# Substitutions in a nanobody against a MerR family regulator

The target is a bacterial MerR family transcriptional regulator.

Target sequence: MRTSDILKKLNIPRHKLYYLEQKGYIKPKRIPMGELEAREYSDEEFRKLELIWKYLQSGFKHKIAYEKAMEEMESPKLKLDPQPQKTGPTESKT

Starting nanobody, numbered sequentially along the chain: EVQLVESGGGLVQPGGSLRLSCAASGFTFNNYAMSWVRQAPGKGLEWVSYISLYGVYTNYADSVKGRFTISRDNSKNTLYLQMNSLRAEDTASYYCARATFGGRRYDVWGQGTLVTVSS

In silico complex, binder last:
Amino acid sequence: MRTSDILKKLNIPRHKLYYLEQKGYIKPKRIPMGELEAREYSDEEFRKLELIWKYLQSGFKHKIAYEKAMEEMESPKLKLDPQPQKTGPTESKT
Amino acid sequence: EVQLVESGGGLVQPGGSLRLSCAASGFTFNNYAMSWVRQAPGKGLEWVSYISLYGVYTNYADSVKGRFTISRDNSKNTLYLQMNSLRAEDTASYYCARATFGGRRYDVWGQGTLVTVSS
């Protein structure tokens, strides 16, 4: 996924994306393209970026947004513990 | 009102295919990761698949990897599960679930749609 795809899909301003890379929070692969260089984002790097952007849009500062995104990425498989909800399934009775 | 509504379940023979849909309403769909979770008759909940906010990252339980495909269309507020090469052990109620904003548990569930794989 290239920079243009990132900007279009997330609607993130270019300067905010550049800042995240400059701080080392996002590390796209740099690919030579003749006299130019392209950035390529893996699916995992994009997932990190979308989580950081979510927390930034919620009002967290960059360092905190990054830390929360990294915490969330540690386990993509969520716990299925019962939670107090108005709707939804409870744990199975076997 | 925050709501998830599954559809597309039914009776299918082994080796068959089904496509499940989950319609979301009442919240900003692309702010939440989503999962499919299933419950076989008389069994506990089993996580099936996960999809990230914009659908770029996906993950699967080993038991369904290569046979099931999760996808989402954020413009239609809809989550999908394509199930191919169905087996008797895939018989279950299938639920779509919204991960919390922090991504640590599921806080909104649909009513479920029953998939029965039987000859």

All structures and outcomes here come from computation, not from experiment.

1. With S52→T, predicted affinity falls far below that of the starting nanobody, our first template. In the binder's CDR2, S52 hydrogen-bonds to target E50, whereas the mutant cannot be placed reliably on the target. Threonine keeps the hydroxyl, so its added methyl may be awkward in this particular arrangement of the loop.

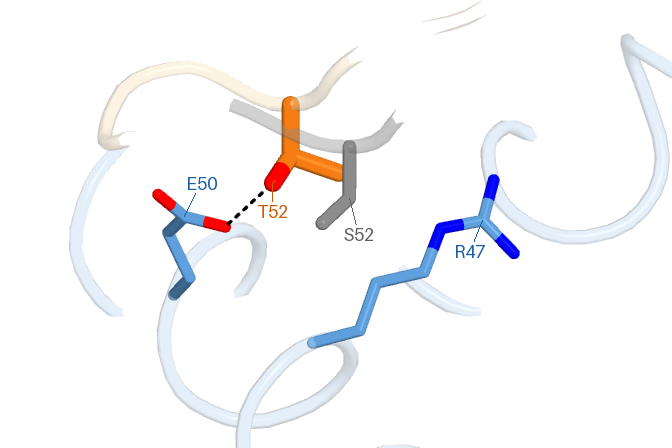
S52→T beside target R47 and E50, with the old side chain gray, the new one orange and target residues blue. These views use one predicted model apiece and draw its polar contacts as dashes; some don't hold up in repeat predictions, and the text doesn't count them.

2. The G102→S mutant's modelled grip is about as tight as before. The binder shifts, but serine, like glycine, only grazes target Y55 and E72 from this CDR3 position. The template is unchanged.

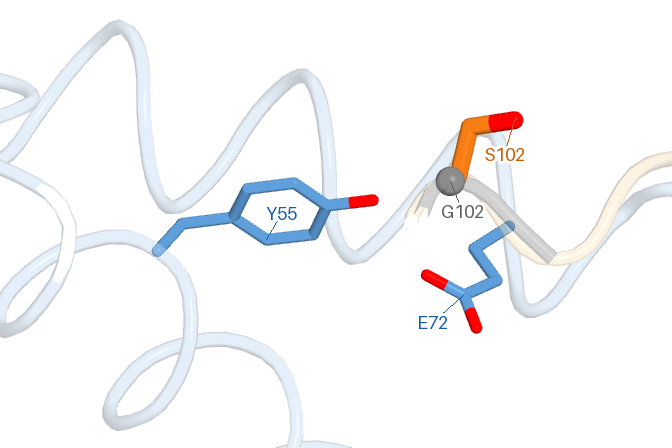
G102→S beside target Y55 and E72.

3. If Y50→F + Y106→R is introduced, binding is predicted to weaken greatly. In the template, CDR2 residue Y50 brushes target R47, and CDR3 residue Y106 rests against target L78 and L80. The mutant has no dependable binding mode. A charge beside two leucines is a plausible cause, but its effect cannot be separated from the loss of the Y50 hydroxyl.

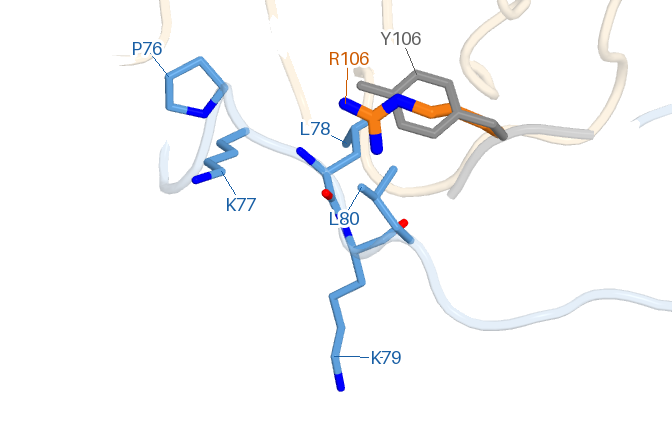
Y106→R, overlaid on the template's pose, near target L78, K79 and L80.

4. The G102→T + R104→K form is predicted to grip more tightly and becomes the template. In CDR3, T102 still only skims target Y55 and E72, and K104 preserves the salt bridge to target E71. Elsewhere, binder Y50 gains a hydrogen bond to target R47. The benefit may therefore be indirect, and neither substitution can be credited alone.

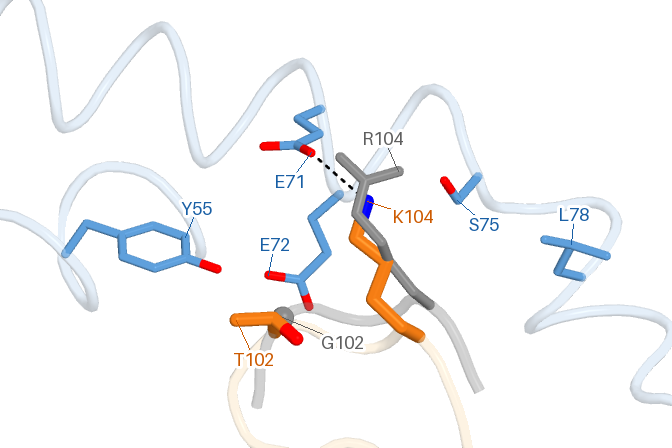
G102→T + R104→K near target Y55, E71 and E72.

5. With G103→P + Y106→V, computed affinity drops sharply. Both CDR3 positions make only light contact in this template, G103 with target E72 and K79, and Y106 with target K79 and P82. Even so, no convincing complex emerges. Proline may restrict a backbone that needs glycine's freedom, or valine may be too short to replace the ring.

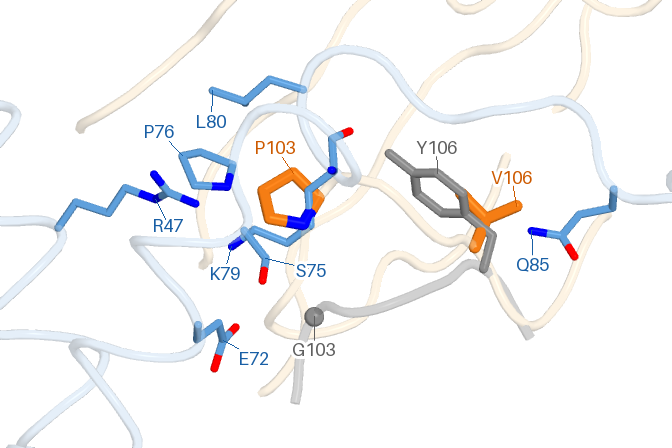
G103→P + Y106→V, overlaid on the template's pose, near target E72, K79 and L80.

6. The Y57→M mutant's predicted grip is tighter than before, and it becomes the template. Tyrosine at this CDR2 position lies against target R47, while methionine reaches both R47 and D43. The binder shifts, and its framework residues Y95 and W109 lose contact with target P89. The flexible side chain may fit the target helix well enough to outweigh that loss.

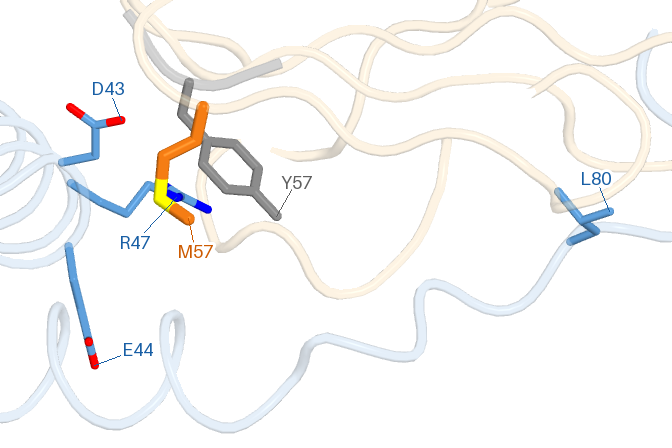
Y57→M beside target D43, E44 and R47.

7. If M57→N + F101→W is introduced, binding is expected to weaken. N57 stays against target R47 and exchanges packing on D43 for a hydrogen bond to its backbone. In CDR3, W101 keeps phenylalanine's backbone hydrogen bond to target K54 and its packing against K54, Y55 and S58, and adds target F60. These contacts do not explain the decline, but they show that extra contact need not improve a design.

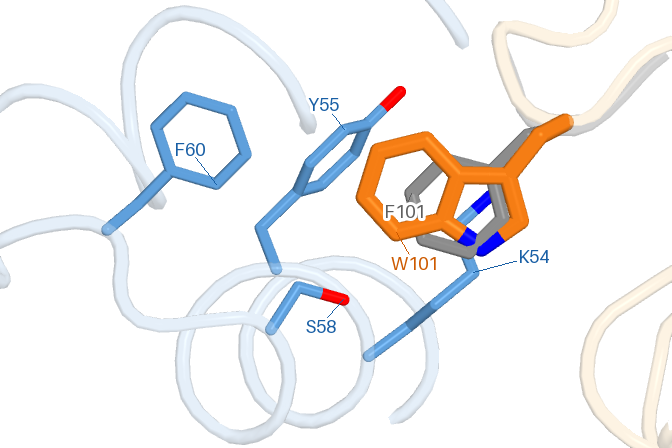
F101→W among target K54, Y55, S58 and F60.

8. The F101→M form is modelled to grip far less tightly. Phenylalanine sits against target K54, Y55 and S58, and with methionine the binder finds no reliable placement. Because this substitution stands alone, it suggests that the patch needs a flat, rigid ring and that hydrophobicity is not enough.

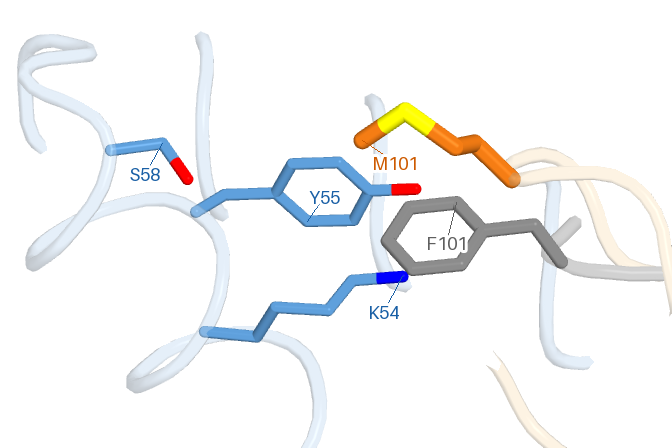
F101→M beside target K54, Y55 and S58.

9. With S52→E + T102→F, predicted affinity is much lower. In the current template, S52 lightly touches target R47 and E50, as T102 does target Y55 and E72. The mutant's position is uncertain. Glutamate could be repelled by E50, phenylalanine could crowd its neighbors, or both.

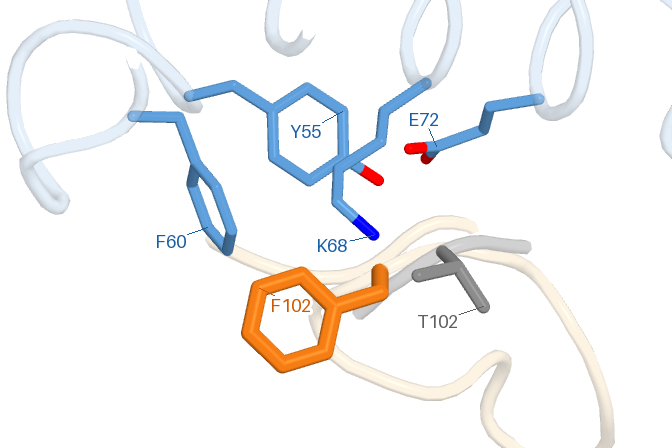
T102→F near target Y55, F60, K68 and E72.

10. The Y54→F + F101→L mutant's computed grip is far looser than before. CDR2 residue Y54 nestles among target K9, L10, F46 and E50, and F101 covers the patch around target Y55. No trustworthy pose remains after the change. Losing the ring at 101 could suffice, as mutant 8 suggests, so the value of the Y54 hydroxyl is unresolved.

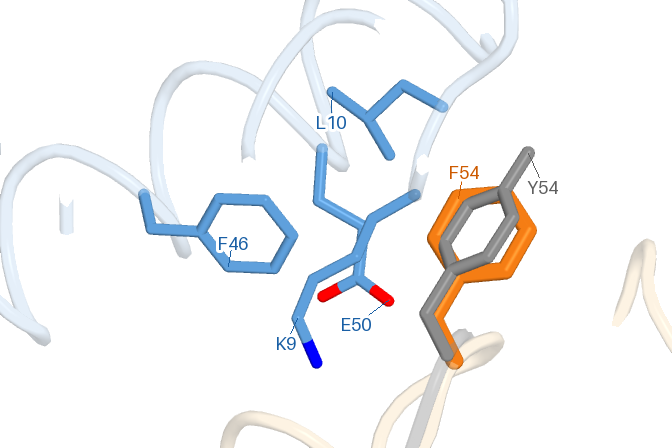
Y54→F among target K9, L10, F46 and E50.

11. If L53→M + Y106→D is introduced, predicted binding weakens severely. CDR2 residue L53 makes a backbone hydrogen bond to target E50 and fits against E50, L51 and K54, while Y106 lies on target L78 and L80. The mutant has no well-defined placement. Aspartate would suit those leucines poorly, although methionine at 53 may share the blame.

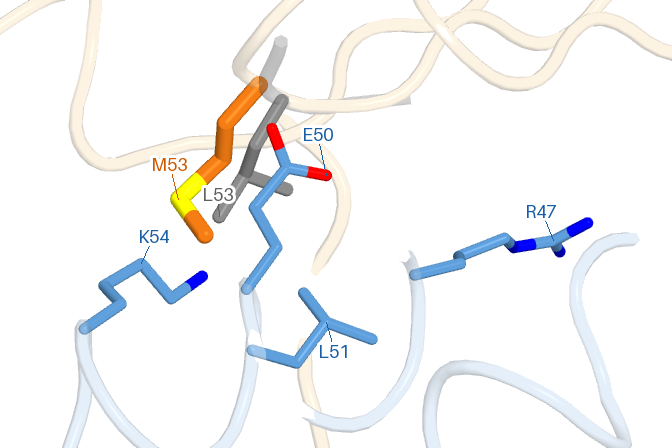
L53→M beside target R47, E50, L51 and K54.

12. The S52→T form of the current template is predicted to grip more tightly and is carried forward. Serine only brushes target R47 and E50, whereas threonine packs against R47, probably helped by its methyl. The same substitution fares badly in mutant 1, where serine still hydrogen-bonds to E50. The three substitutions adopted since then appear to have changed its surroundings, so a result on one template need not hold on another.

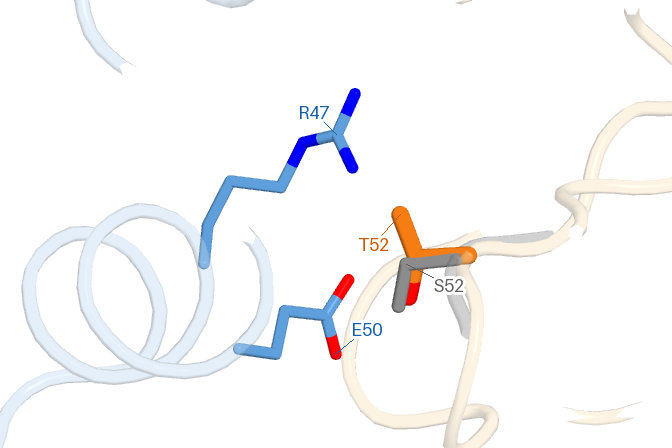
S52→T beside target R47 and E50.

13. With T52→F + T102→A, modelled affinity falls steeply. The template has T52 against target R47 and T102 grazing target Y55 and E72, but the mutant yields no credible complex. Phenylalanine may be too bulky for position 52, though a cost from alanine cannot be excluded.

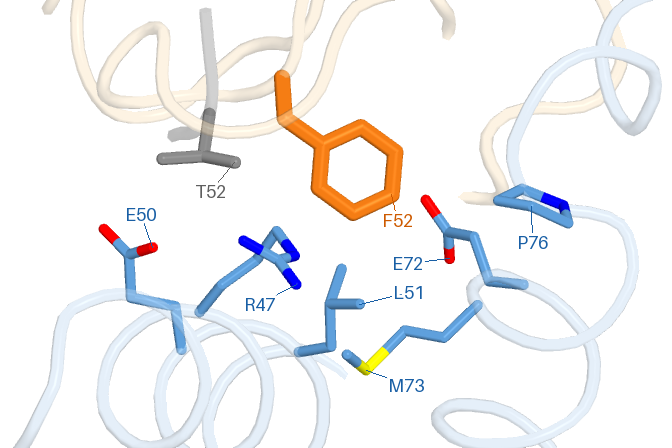
T52→F near target R47, E50 and L51.

14. The N31→Q + T102→N mutant's predicted grip is essentially unchanged, and the template stays. In CDR1, glutamine leans on target K54 as asparagine does, and N102 remains at the margin of target Y55 and E72. Framework residue L45 gains contact with target P84 without evident benefit. Both substituted sites seem to tolerate modest polar exchanges.

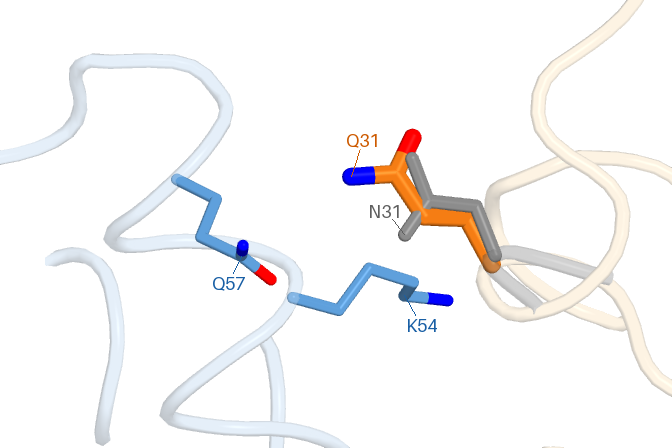
N31→Q beside target K54 and Q57.

15. If N59→E is introduced, binding is expected to stay about the same. A glancing CDR2 contact with target K77 becomes a salt bridge, and the binder shifts, bringing its Y106 and W109 against target P82. The cost of stripping water from the charges may offset their attraction. The substitution is not kept.

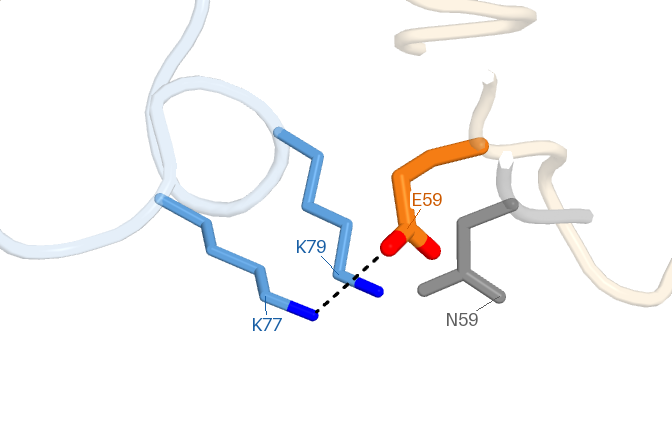
N59→E beside target K77 and K79.

16. The G103→I form is computed to grip far less tightly. Glycine scarcely meets target E72 and L78, yet with isoleucine the binder cannot be positioned with confidence. Taken with mutant 5, this suggests that CDR3 needs glycine's small size or backbone flexibility here.

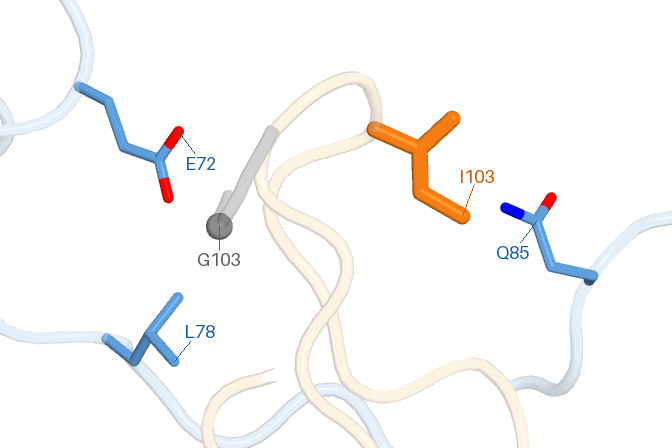
G103→I, overlaid on the template's pose, near target E72, L78 and Q85.

17. With M57→A, predicted affinity worsens greatly. Methionine packs against target D43 and R47, but alanine hardly reaches R47, and binder Y50 loses its hydrogen bond to that arginine. A long side chain at 57 may both cover the helix and hold R47 in place for its other partners.

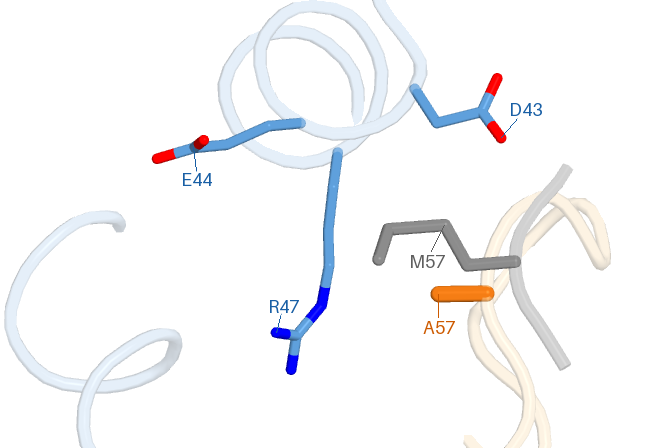
M57→A beside target D43, E44 and R47.

18. The R105→F mutant's modelled grip is much looser than before. Arginine at this CDR3 position lightly touches target L78, D81 and Q85, while phenylalanine makes no consistent contact. Such faint contacts hardly explain so large a loss, although attraction to D81 or an effect on loop shape may contribute.

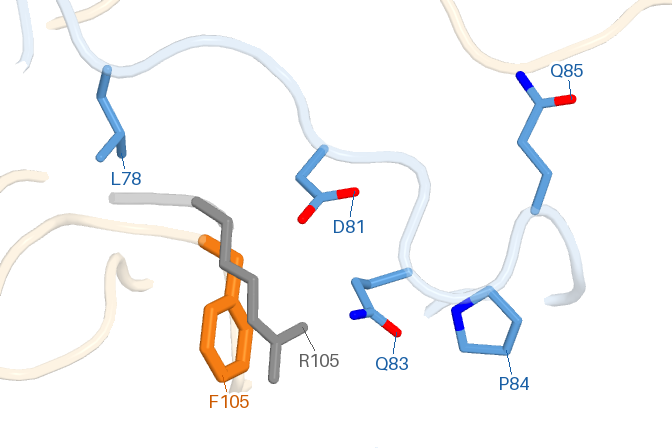
R105→F near target L78, D81 and Q85.

The best design is mutant 12, which carries S52→T + Y57→M + G102→T + R104→K. It is predicted to bind far better than the starting nanobody, and its interface is modelled with moderate confidence.

Final sequence: EVQLVESGGGLVQPGGSLRLSCAASGFTFNNYAMSWVRQAPGKGLEWVSYITLYGVMTNYADSVKGRFTISRDNSKNTLYLQMNSLRAEDTASYYCARATFTGKRYDVWGQGTLVTVSS

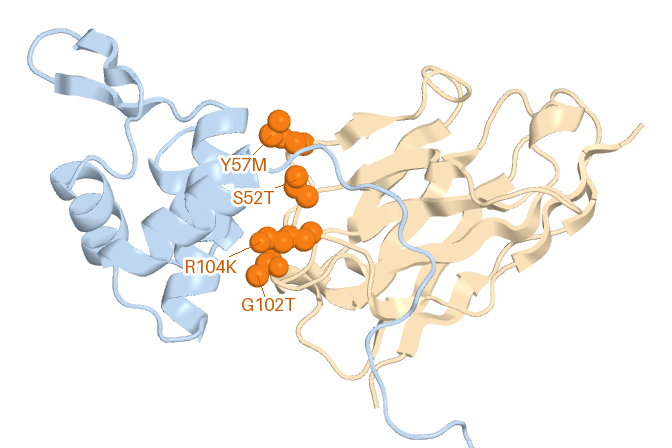
The final complex, with the target pale blue, the binder pale orange and the side chains that differ from the start as orange spheres.

The predictions favor a binder whose CDR2 fits closely along the target helix from D43 to K54. Around target R47, they favor a hydrogen-bonding tyrosine at binder position 50, a long, flexible methionine at 57 and, once the other substitutions are present, a compact threonine at 52. Binder L53, Y54 and V56 supply largely hydrophobic packing alongside them, though none is tested alone.

In CDR3, the predictions favor an aromatic F101 against target K54, Y55 and S58, a small polar residue at 102, glycine at 103, a positive charge at 104 facing target E71, and arginine at 105. Binder Y106 and the hydrophobic framework residues V37, L45 and W109 cover target L78 and L80.

The predictions argue against shortening 57 to alanine, removing the ring at 101, enlarging 103 or putting phenylalanine at 105. Bulk or negative charge at 52 and either charge at 106 also look unfavorable, although that evidence comes only from paired substitutions.